Mutating a nanobody against 5-formyltetrahydrofolate cyclo-ligase

The target was 5-formyltetrahydrofolate cyclo-ligase from Rhodoluna.

Target sequence: MVHDGKISAMDELGVAGQKQLLRAALKAKRLAREYNPEEASNLNIHLAELCLANGVSRIACYLAFGTEPDTELFIDWALDNHIEVLLPVSSRDGTLDWVAFDGTTQEGIFGFPEASGVTVEPNNLDLVVVPALAVDQFGMRLGKGKGFYDRALPKFNPLPPVVAVIFDEELLDSIPSESHDHPIDAAITPSGIKHFTQRLK

Starting nanobody, numbered sequentially like the target: QVQLVESGGGLVQPGGSLRLSCAASGFTFSDSDMIWVRQAPGKGPEWIAYIAYNGVADRDDSTKGRFTISRDNAKNTLYLQMTSLKPEDTALYYCARVILTNEFELYRGPGTQVTVSS

Backbone model:
């Protein structure tokens, strides 16, 4: 391999360092994106088709924040189709509580909108829709690095199929990993669905 | 030859200011996203500021309001303006070219040392 006078930072980093810098690069690229309402519409279409194909009636999802891919149209569709939607609420101890979303929001403890509703146990779910910065071709998910979902997923008993929502360019060939992590079941992008397991139709 | 060369580091008192520069050559700087990273002794690398090819910028929350990234495409130079420096800002600071397609590549310069001490 030819090194054209470059110093590769990748060779000097462990997996954790590589992930940290990859997160920084992905977050920065999202800041440079212009909002595209057609992407939001396409994400809704693909998520809705997935729900219909798999007969889902009770799901966990999230309210998109900041530069995240927009989930609002899908959540509205799910409520209109009588799917129970659980949304996360952050607590001061860094954990997530789950509320049965009633279509209303209130200002959360961190100053941005959070779902209103009764706290419920996140068990017996048909599907979990999670945020991610990237997913690779093997179904490895790169989250924002705070560990919220790593701590939340064991509380979903049994663990339902897990789907991440990302932009098209965030489906990478590979993500640094020590591969004790299990793959997610699918990634949803504006262009379509990429399946990694056979748990979803 | 792709090169990134940082300068402007040194010893500074707490509360002081420094302006770091990163001279780029051997690639089309105006088309590239760039990032400043620091690494303190015994710590992993820490992203501190990013600037896209079109000038859109952001910074990590840990430097909130104290560090500003900028670029001068005519001079192929990236900058980091640091103010209100604290001892915990002591680190090797390097700039890097971000290449993110279907794979992630990050190419950095040798870095410039910033030491904040009385």
């Amino acid at each position: 391999m030819v090194h054209d006078g470059k110093i590769s930072a990748m060779d000097e980093l462990g997996v954790a360092g590589q992930k940290q810098l990859l997160r920084a690069a992905l977050k920065a690229k999202r800041l440079a994106r212009e909002y595209n309402p057609e992407e939001a519409s396409n994400l809704n279409i693909h998520l809705a088709e997935l729900c219909l194909a798999n007969g889902v009636s009770r799901i966990a999802c999230y309210l998109a924040f900041g530069t995240e891919p927009d989930t609002e149209l899908f959540i509205d569709w799910a409520l209109d189709n009588h799917i129970e939607v659980l949304l996360p609420v952050s607590s001061r101890d860094g954990t997530l509580d789950w509320v049965a979303f009633d279509g209303t929001t209130q200002e959360g403890i961190f100053g941005f909108p959070e779902a209103s509703g009764v706290t419920v146990e996140p068990n017996n779910l048909d599907l979990v829709v999670v945020p991610a910065l990237a997913v690779d071709q093997f179904g490895m998910r790169l989250g924002k690095g705070k560990g919220f979902y790593d701590r939340a997923l064991p509380k979903f008993n049994p663990l339902p199929p897990v789907v991440a929502v990302i932009f098209d360019e965030e489906l990478l060939d590979s993500i640094p990993s020590e591969s004790h992590d299990h793959p997610i079941d699918a990634a949803i992008t504006p262009s379509g669905i990429k399946h990694f397991t056979q748990r979803l139709k | 030859q792709v090169q990134l060369v940082e300068s402007g580091g040194g010893l500074v008192q707490p509360g002081g200011s420094l302006r770091l520069s990163c001279a780029a050559s051997g690639f089309t700087f105006s088309d590239s996203d760039m990032i400043w990273v620091r690494q303190a002794p015994g710590k992993g690398p820490e992203w501190i500021a990013y600037i896209a090819y079109n000038g859109v910028a952001d910074r990590d929350d840990s430097t909130k309001g104290r560090f500003t990234i900028s670029r001068d495409n005519a001079k192929n130079t990236l900058y980091l303006q640091m103010t209100s420096l604290k001892p915990e800002d002591t680190a090797l600071y390097y700039c890097a070219r971000v290449i993110l397609t279907n794979e992630f590549e990050l190419y950095r310069g040798p870095g410039t040392q910033v030491t904040v001490s009385s």

All the structures and effects on binding described here were predicted by computer, and none was measured at the bench.

1. The first round made L100Y and F104W in CDR3 of the starting nanobody, our initial reference, and the variant ranked far worse. Leu100 had rested against the target's Leu26 and Lys29, and Phe104 against its Met10, Leu21, Leu22 and Ala25. The variant could not be placed on the target with confidence. Larger rings may have crowded this mostly nonpolar surface, but we could not blame either mutation alone.

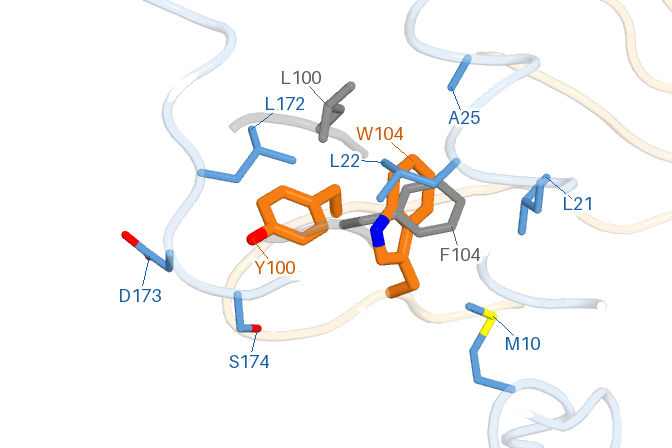
L100Y and F104W, with old side chains in gray, new ones in orange, and target residues including Met10, Leu21, Leu22 and Ala25 in blue. In every panel, a dashed line is a polar contact in that particular model; only those that persist from model to model count as bonds in the text.

2. Next came L106V, also in CDR3, which ranked better and became the reference. Like leucine, valine made a backbone-to-backbone hydrogen bond with the target's Ala9 and touched Ala9 and Leu21. It also met the target's Met10 and Leu13, while the binder's Phe104 gained contact with Gln18 on the target. The shorter side chain plausibly let the loop settle more closely against these helical residues.

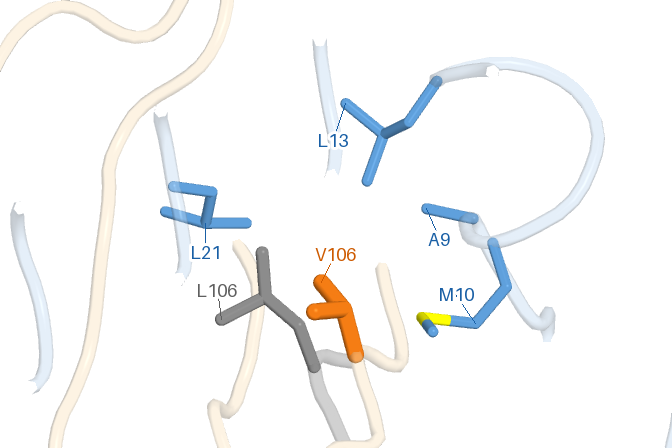
L106V among the target's Ala9, Met10, Leu13 and Leu21.

3. With N54F in CDR2 and N102Y in CDR3, the design ranked far worse than the new reference. Asn54 had only grazed the target's Ala32, whereas Asn102 had lain against the target's Asp173, their backbones hydrogen bonded. No reliable binding arrangement emerged for the variant, so we could not see which aromatic replacement was poorly tolerated, or why.

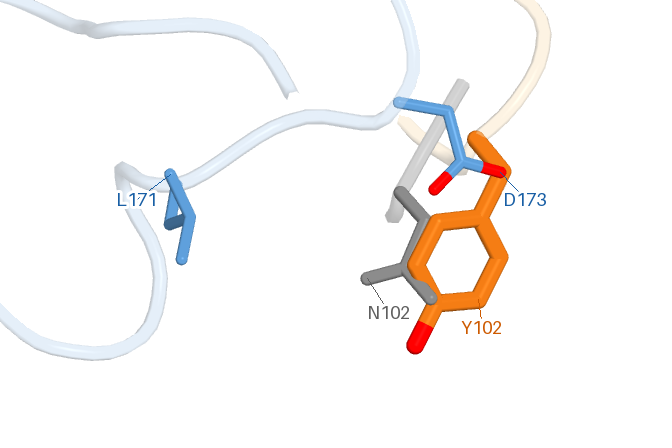
N102Y beside the target's Leu171 and Asp173.

4. This round paired L100Q with V106H in CDR3, and it ranked far worse. In the reference, Leu100 touched the target's Leu22, Leu26, Lys29 and Leu172, and Val106 sat among its Ala9, Met10, Leu13 and Leu21. The variant's position on the target was uncertain. Burying polar groups without hydrogen-bond partners is costly, which offered a reasonable explanation at either site.

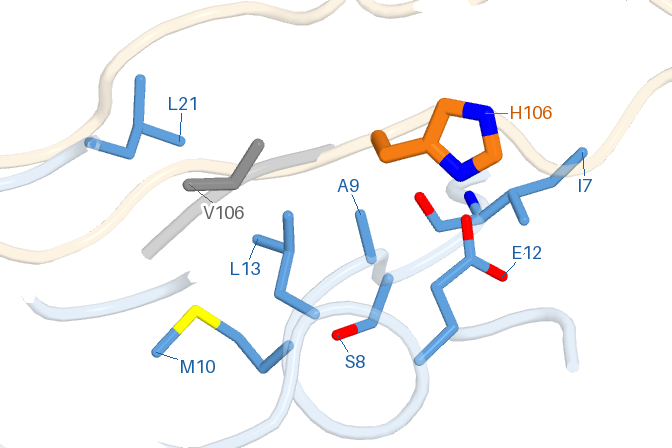
V106H, laid onto the earlier design's pose, near target residues including Ala9, Met10, Leu13 and Leu21.

5. The combination of N54D in CDR2 with L100G and T101S in CDR3 ranked far worse. Asn54 and Thr101 had only brushed the target, at Ala32 and Leu172 respectively, but Leu100 had been lodged among its leucines. Glycine removed that side chain and may have loosened the loop. This remained a guess, because the mutations came together and gave no dependable complex.

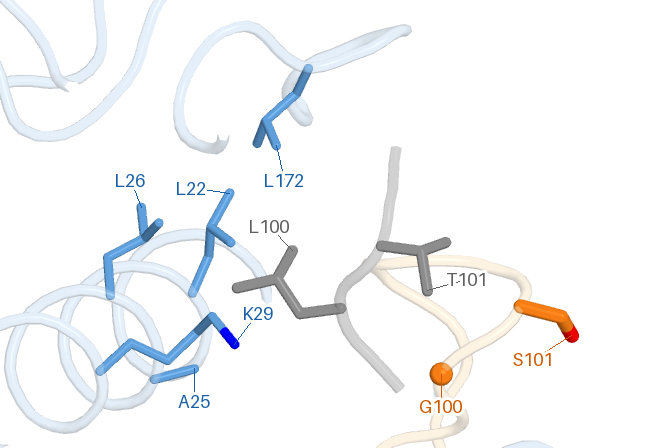
L100G and T101S, superimposed on the earlier design's pose, with the target's Leu22, Ala25, Leu26, Lys29 and Leu172.

6. Then came N54M and V56L in CDR2 with Y107E in CDR3, a variant that ranked worse. Met54 made firmer contact with the target's Ala32, while Leu56 lost that residue and kept Leu31. Tyr107 had stretched along the target's Lys6, Ile7 and Ser8; glutamate reached only Lys6, forming a salt bridge. An exposed charge pair may have been a poor trade for the ring's broad packing, although the CDR2 mutations could also have contributed.

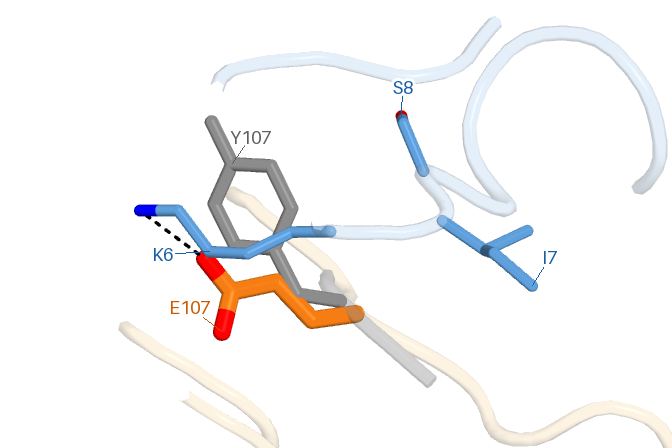
Y107E alongside the target's Lys6, Ile7 and Ser8.

7. On its own, T101Y in CDR3 ranked worse. Threonine had made glancing contact with the target's Leu172, and tyrosine found no lasting partner. Over in the framework, the binder's Trp47 lost contact with the target's Gln20. That hinted at a small shift of the nanobody, but the local contacts gave no clear explanation.

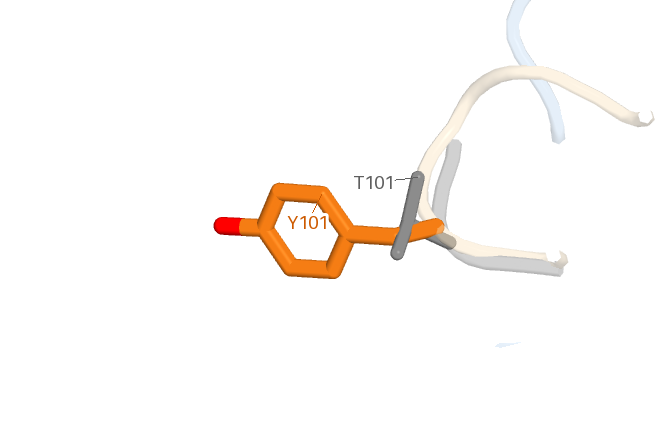
T101Y, with no target residue near enough to be drawn.

8. The single CDR3 mutation F104V ranked far worse. Phenylalanine had spanned the target's Met10, Gln18, Leu21 and Leu22, and valine reached only Leu22. The losses spread: the binder's Leu100 let go of the target's Leu22 and Leu172, and its Val2 left the target's Lys6. The ring apparently filled a space that valine could not, and helped seat the rest of the loop.

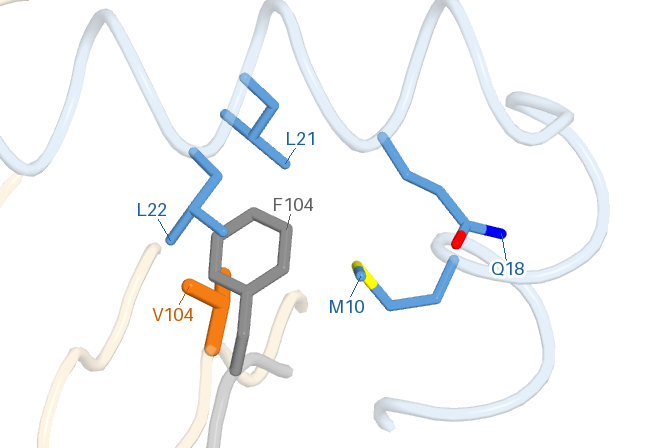
F104V facing the target's Met10, Gln18, Leu21 and Leu22.

9. Together, N54K in CDR2 and N102K in CDR3 ranked better, and both joined Val106 in the reference. Lys54, like the asparagine before it, scarcely met the target's Ala32. Lys102 kept the backbone bond to the target's Asp173, lost the packing there, and added hydrogen bonds to the backbone of the target's Asp168 and Leu171. A long side chain ending in an amine suits exposed carbonyls, so this was a plausible source of the gain, though neither mutation was tested alone.

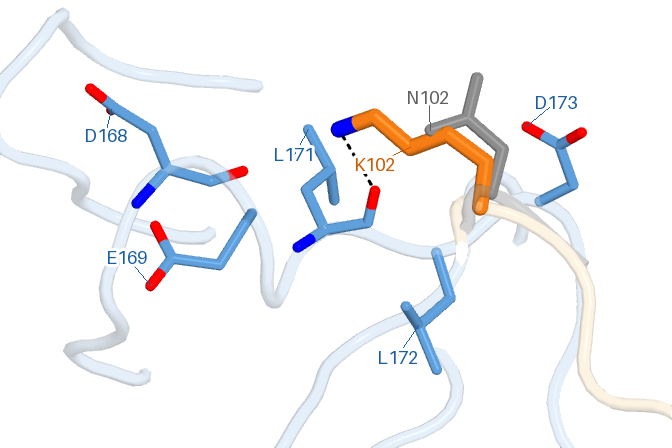
N102K with the target's Asp168, Glu169, Leu171, Leu172 and Asp173.

10. A variant carrying F104Y and V106I in CDR3 ranked far worse than that reference. Tyr104 kept the target's Met10 and Leu22 but exchanged Gln18 and Leu21 for Pro176. Ile106 retained its backbone bond and its contact with the target's Met10, gaining Leu21 while losing its packing against Ala9 and Leu13. Framework contacts were rearranged too. An extra hydroxyl and an extra carbon are small additions, which suggested that this part of the interface had little spare room.

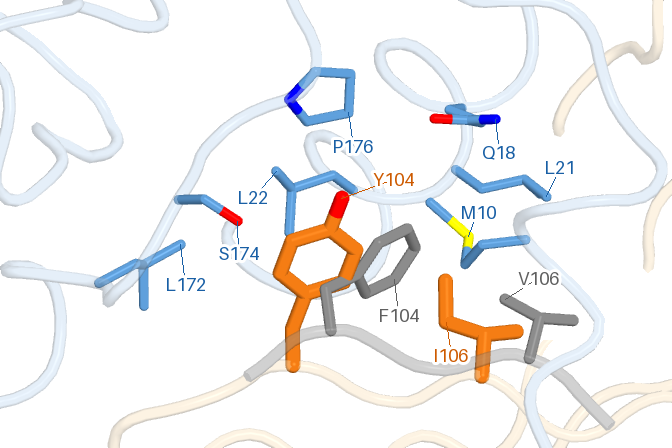
F104Y and V106I amid target residues including Met10, Gln18, Leu21, Leu22 and Pro176.

11. When F104S was made alone in CDR3, the design ranked far worse. Serine is small and polar, and presumably could not replace the ring's packing against the target's Met10, Gln18, Leu21 and Leu22. The prediction no longer settled on a trustworthy complex. Taken with F104V, this showed us how strongly the modelled binding depended on this side chain.

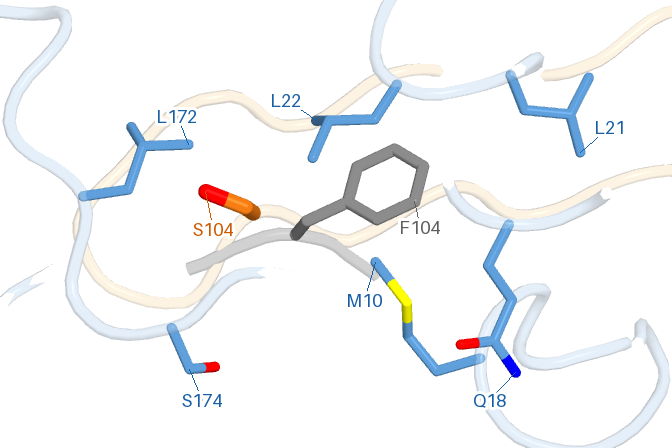
F104S near target residues including Met10, Gln18, Leu21 and Leu22.

12. This round brought A57I in CDR2 together with I99V and V106F in CDR3, and the result ranked far worse. Ile57 reached the target's Leu31 and Ala32, where alanine had held no contact, and position 99 had no consistent partner before or after. Phe106 touched the target's Ala9 and Leu21 but lost Met10, Leu13 and the backbone bond to Ala9. The binder's Pro45 and Tyr94 also lost the target's Glu12. Perhaps the ring pushed the backbones apart, although its effect was not isolated.

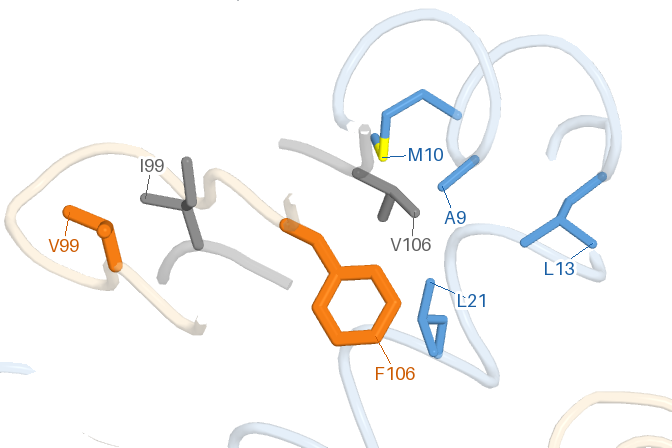
V106F and I99V, shown with the target's Ala9, Met10, Leu13 and Leu21.

13. The CDR2 mutations A52V, K54N and A57I ranked better as a set, and all were carried into the reference. Ala52 had hardly reached the target's Ala28, whereas valine sat against both Ala28 and Ala32. Position 54 stayed marginal, and Ile57 just skimmed the target's Leu31. Elsewhere, the binder's Asp33 gained a salt bridge with the target's Lys29, and some framework contacts were traded for others. A modest increase in nonpolar bulk may have suited this alanine-rich helix face, but the credit belonged to the set.

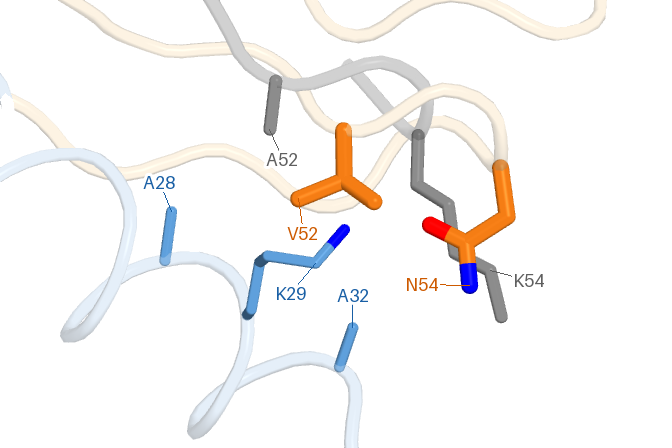
A52V and K54N opposite the target's Ala28, Lys29 and Ala32.

14. Against that reference, Y50F in CDR2 with K102F and F104M in CDR3 ranked far worse. Phe50 kept tyrosine's contacts with the target's Ala24, Ala25 and Ala28, and Met104 touched the same residues as phenylalanine had. Phe102 held on to the target's Asp173 but could not supply lysine's hydrogen bond to Leu171. The binder's Leu100 and Val106 also lost some packing. The missing bond and a looser CDR3 could both have mattered.

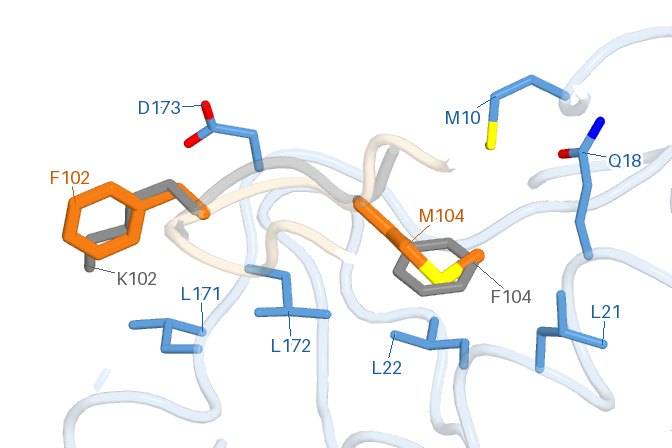
F104M and K102F with target residues including Met10, Leu21, Leu22, Leu171 and Asp173.

15. The CDR2 mutation V52F, made alone, ranked far worse. The ring kept the target's Ala32 but touched Lys29 in place of Ala28. The salt bridge from the binder's Asp33 to that lysine disappeared, as did backbone hydrogen bonds from its Pro45 and Trp47 to the target's Gln20. Phenylalanine seemed too bulky to lie against this helix without disturbing other contacts.

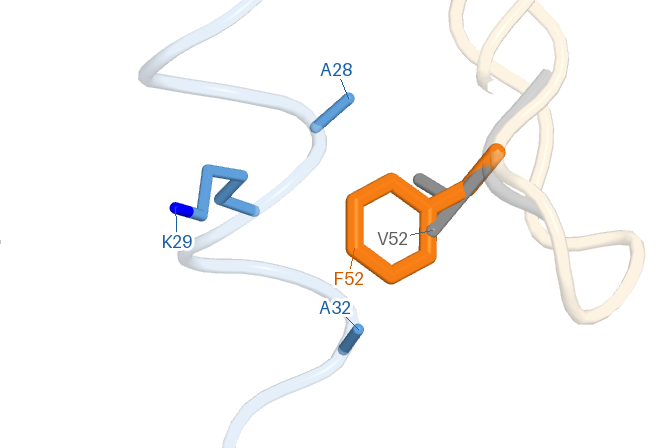
V52F next to the target's Ala28, Lys29 and Ala32.

The best design overall was therefore the one from round 13, which differed from the start by A52V, A57I, N102K and L106V. It ranked far better than the starting nanobody, and its interface was predicted with confidence.

Final sequence: QVQLVESGGGLVQPGGSLRLSCAASGFTFSDSDMIWVRQAPGKGPEWIAYIVYNGVIDRDDSTKGRFTISRDNAKNTLYLQMTSLKPEDTALYYCARVILTKEFEVYRGPGTQVTVSS

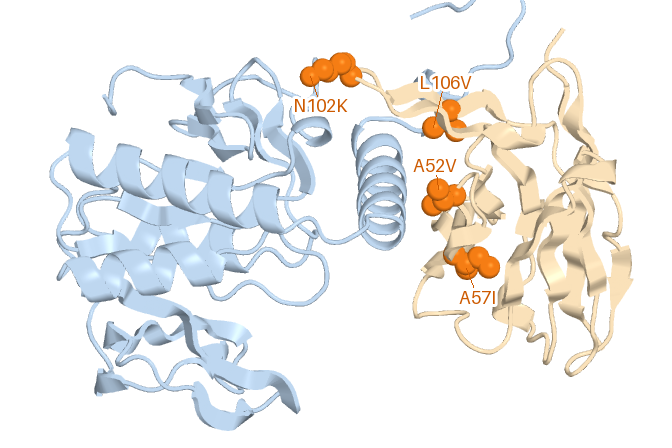
The whole final complex, with the target in pale blue, the binder in pale orange, and side chains that differ from the start as orange spheres.

So what did this target want from a binder? Above all, the predictions favored closely fitted nonpolar side chains in CDR3: phenylalanine at 104 against the target's Met10, Gln18, Leu21 and Leu22, compact valine at 106 beside its Ala9 and Leu13, and leucine at 100 among its Leu22, Leu26 and Leu172. Single mutations supported the choices at 104 and 106, whereas position 100 was only ever changed in combination.

Around that core, the favored designs kept backbone hydrogen bonds from binder positions 102, 106 and 108 to the target's Asp173, Ala9 and Ile7, respectively. The best also had Lys102 reaching the target's backbone, Tyr107 lying along its N-terminal loop, and Val52 on its helix alanines, with salt bridges from the binder's Asp33 and Arg108 to the target's Lys29 and Glu12.

The predictions argued against shrinking the binder's Phe104 and against large rings at 52 or 101. Less directly, since the mutations came in groups, they disfavored other replacements at 100 and 104, anything larger than valine at 106, aromatics at 102 and glutamate at 107.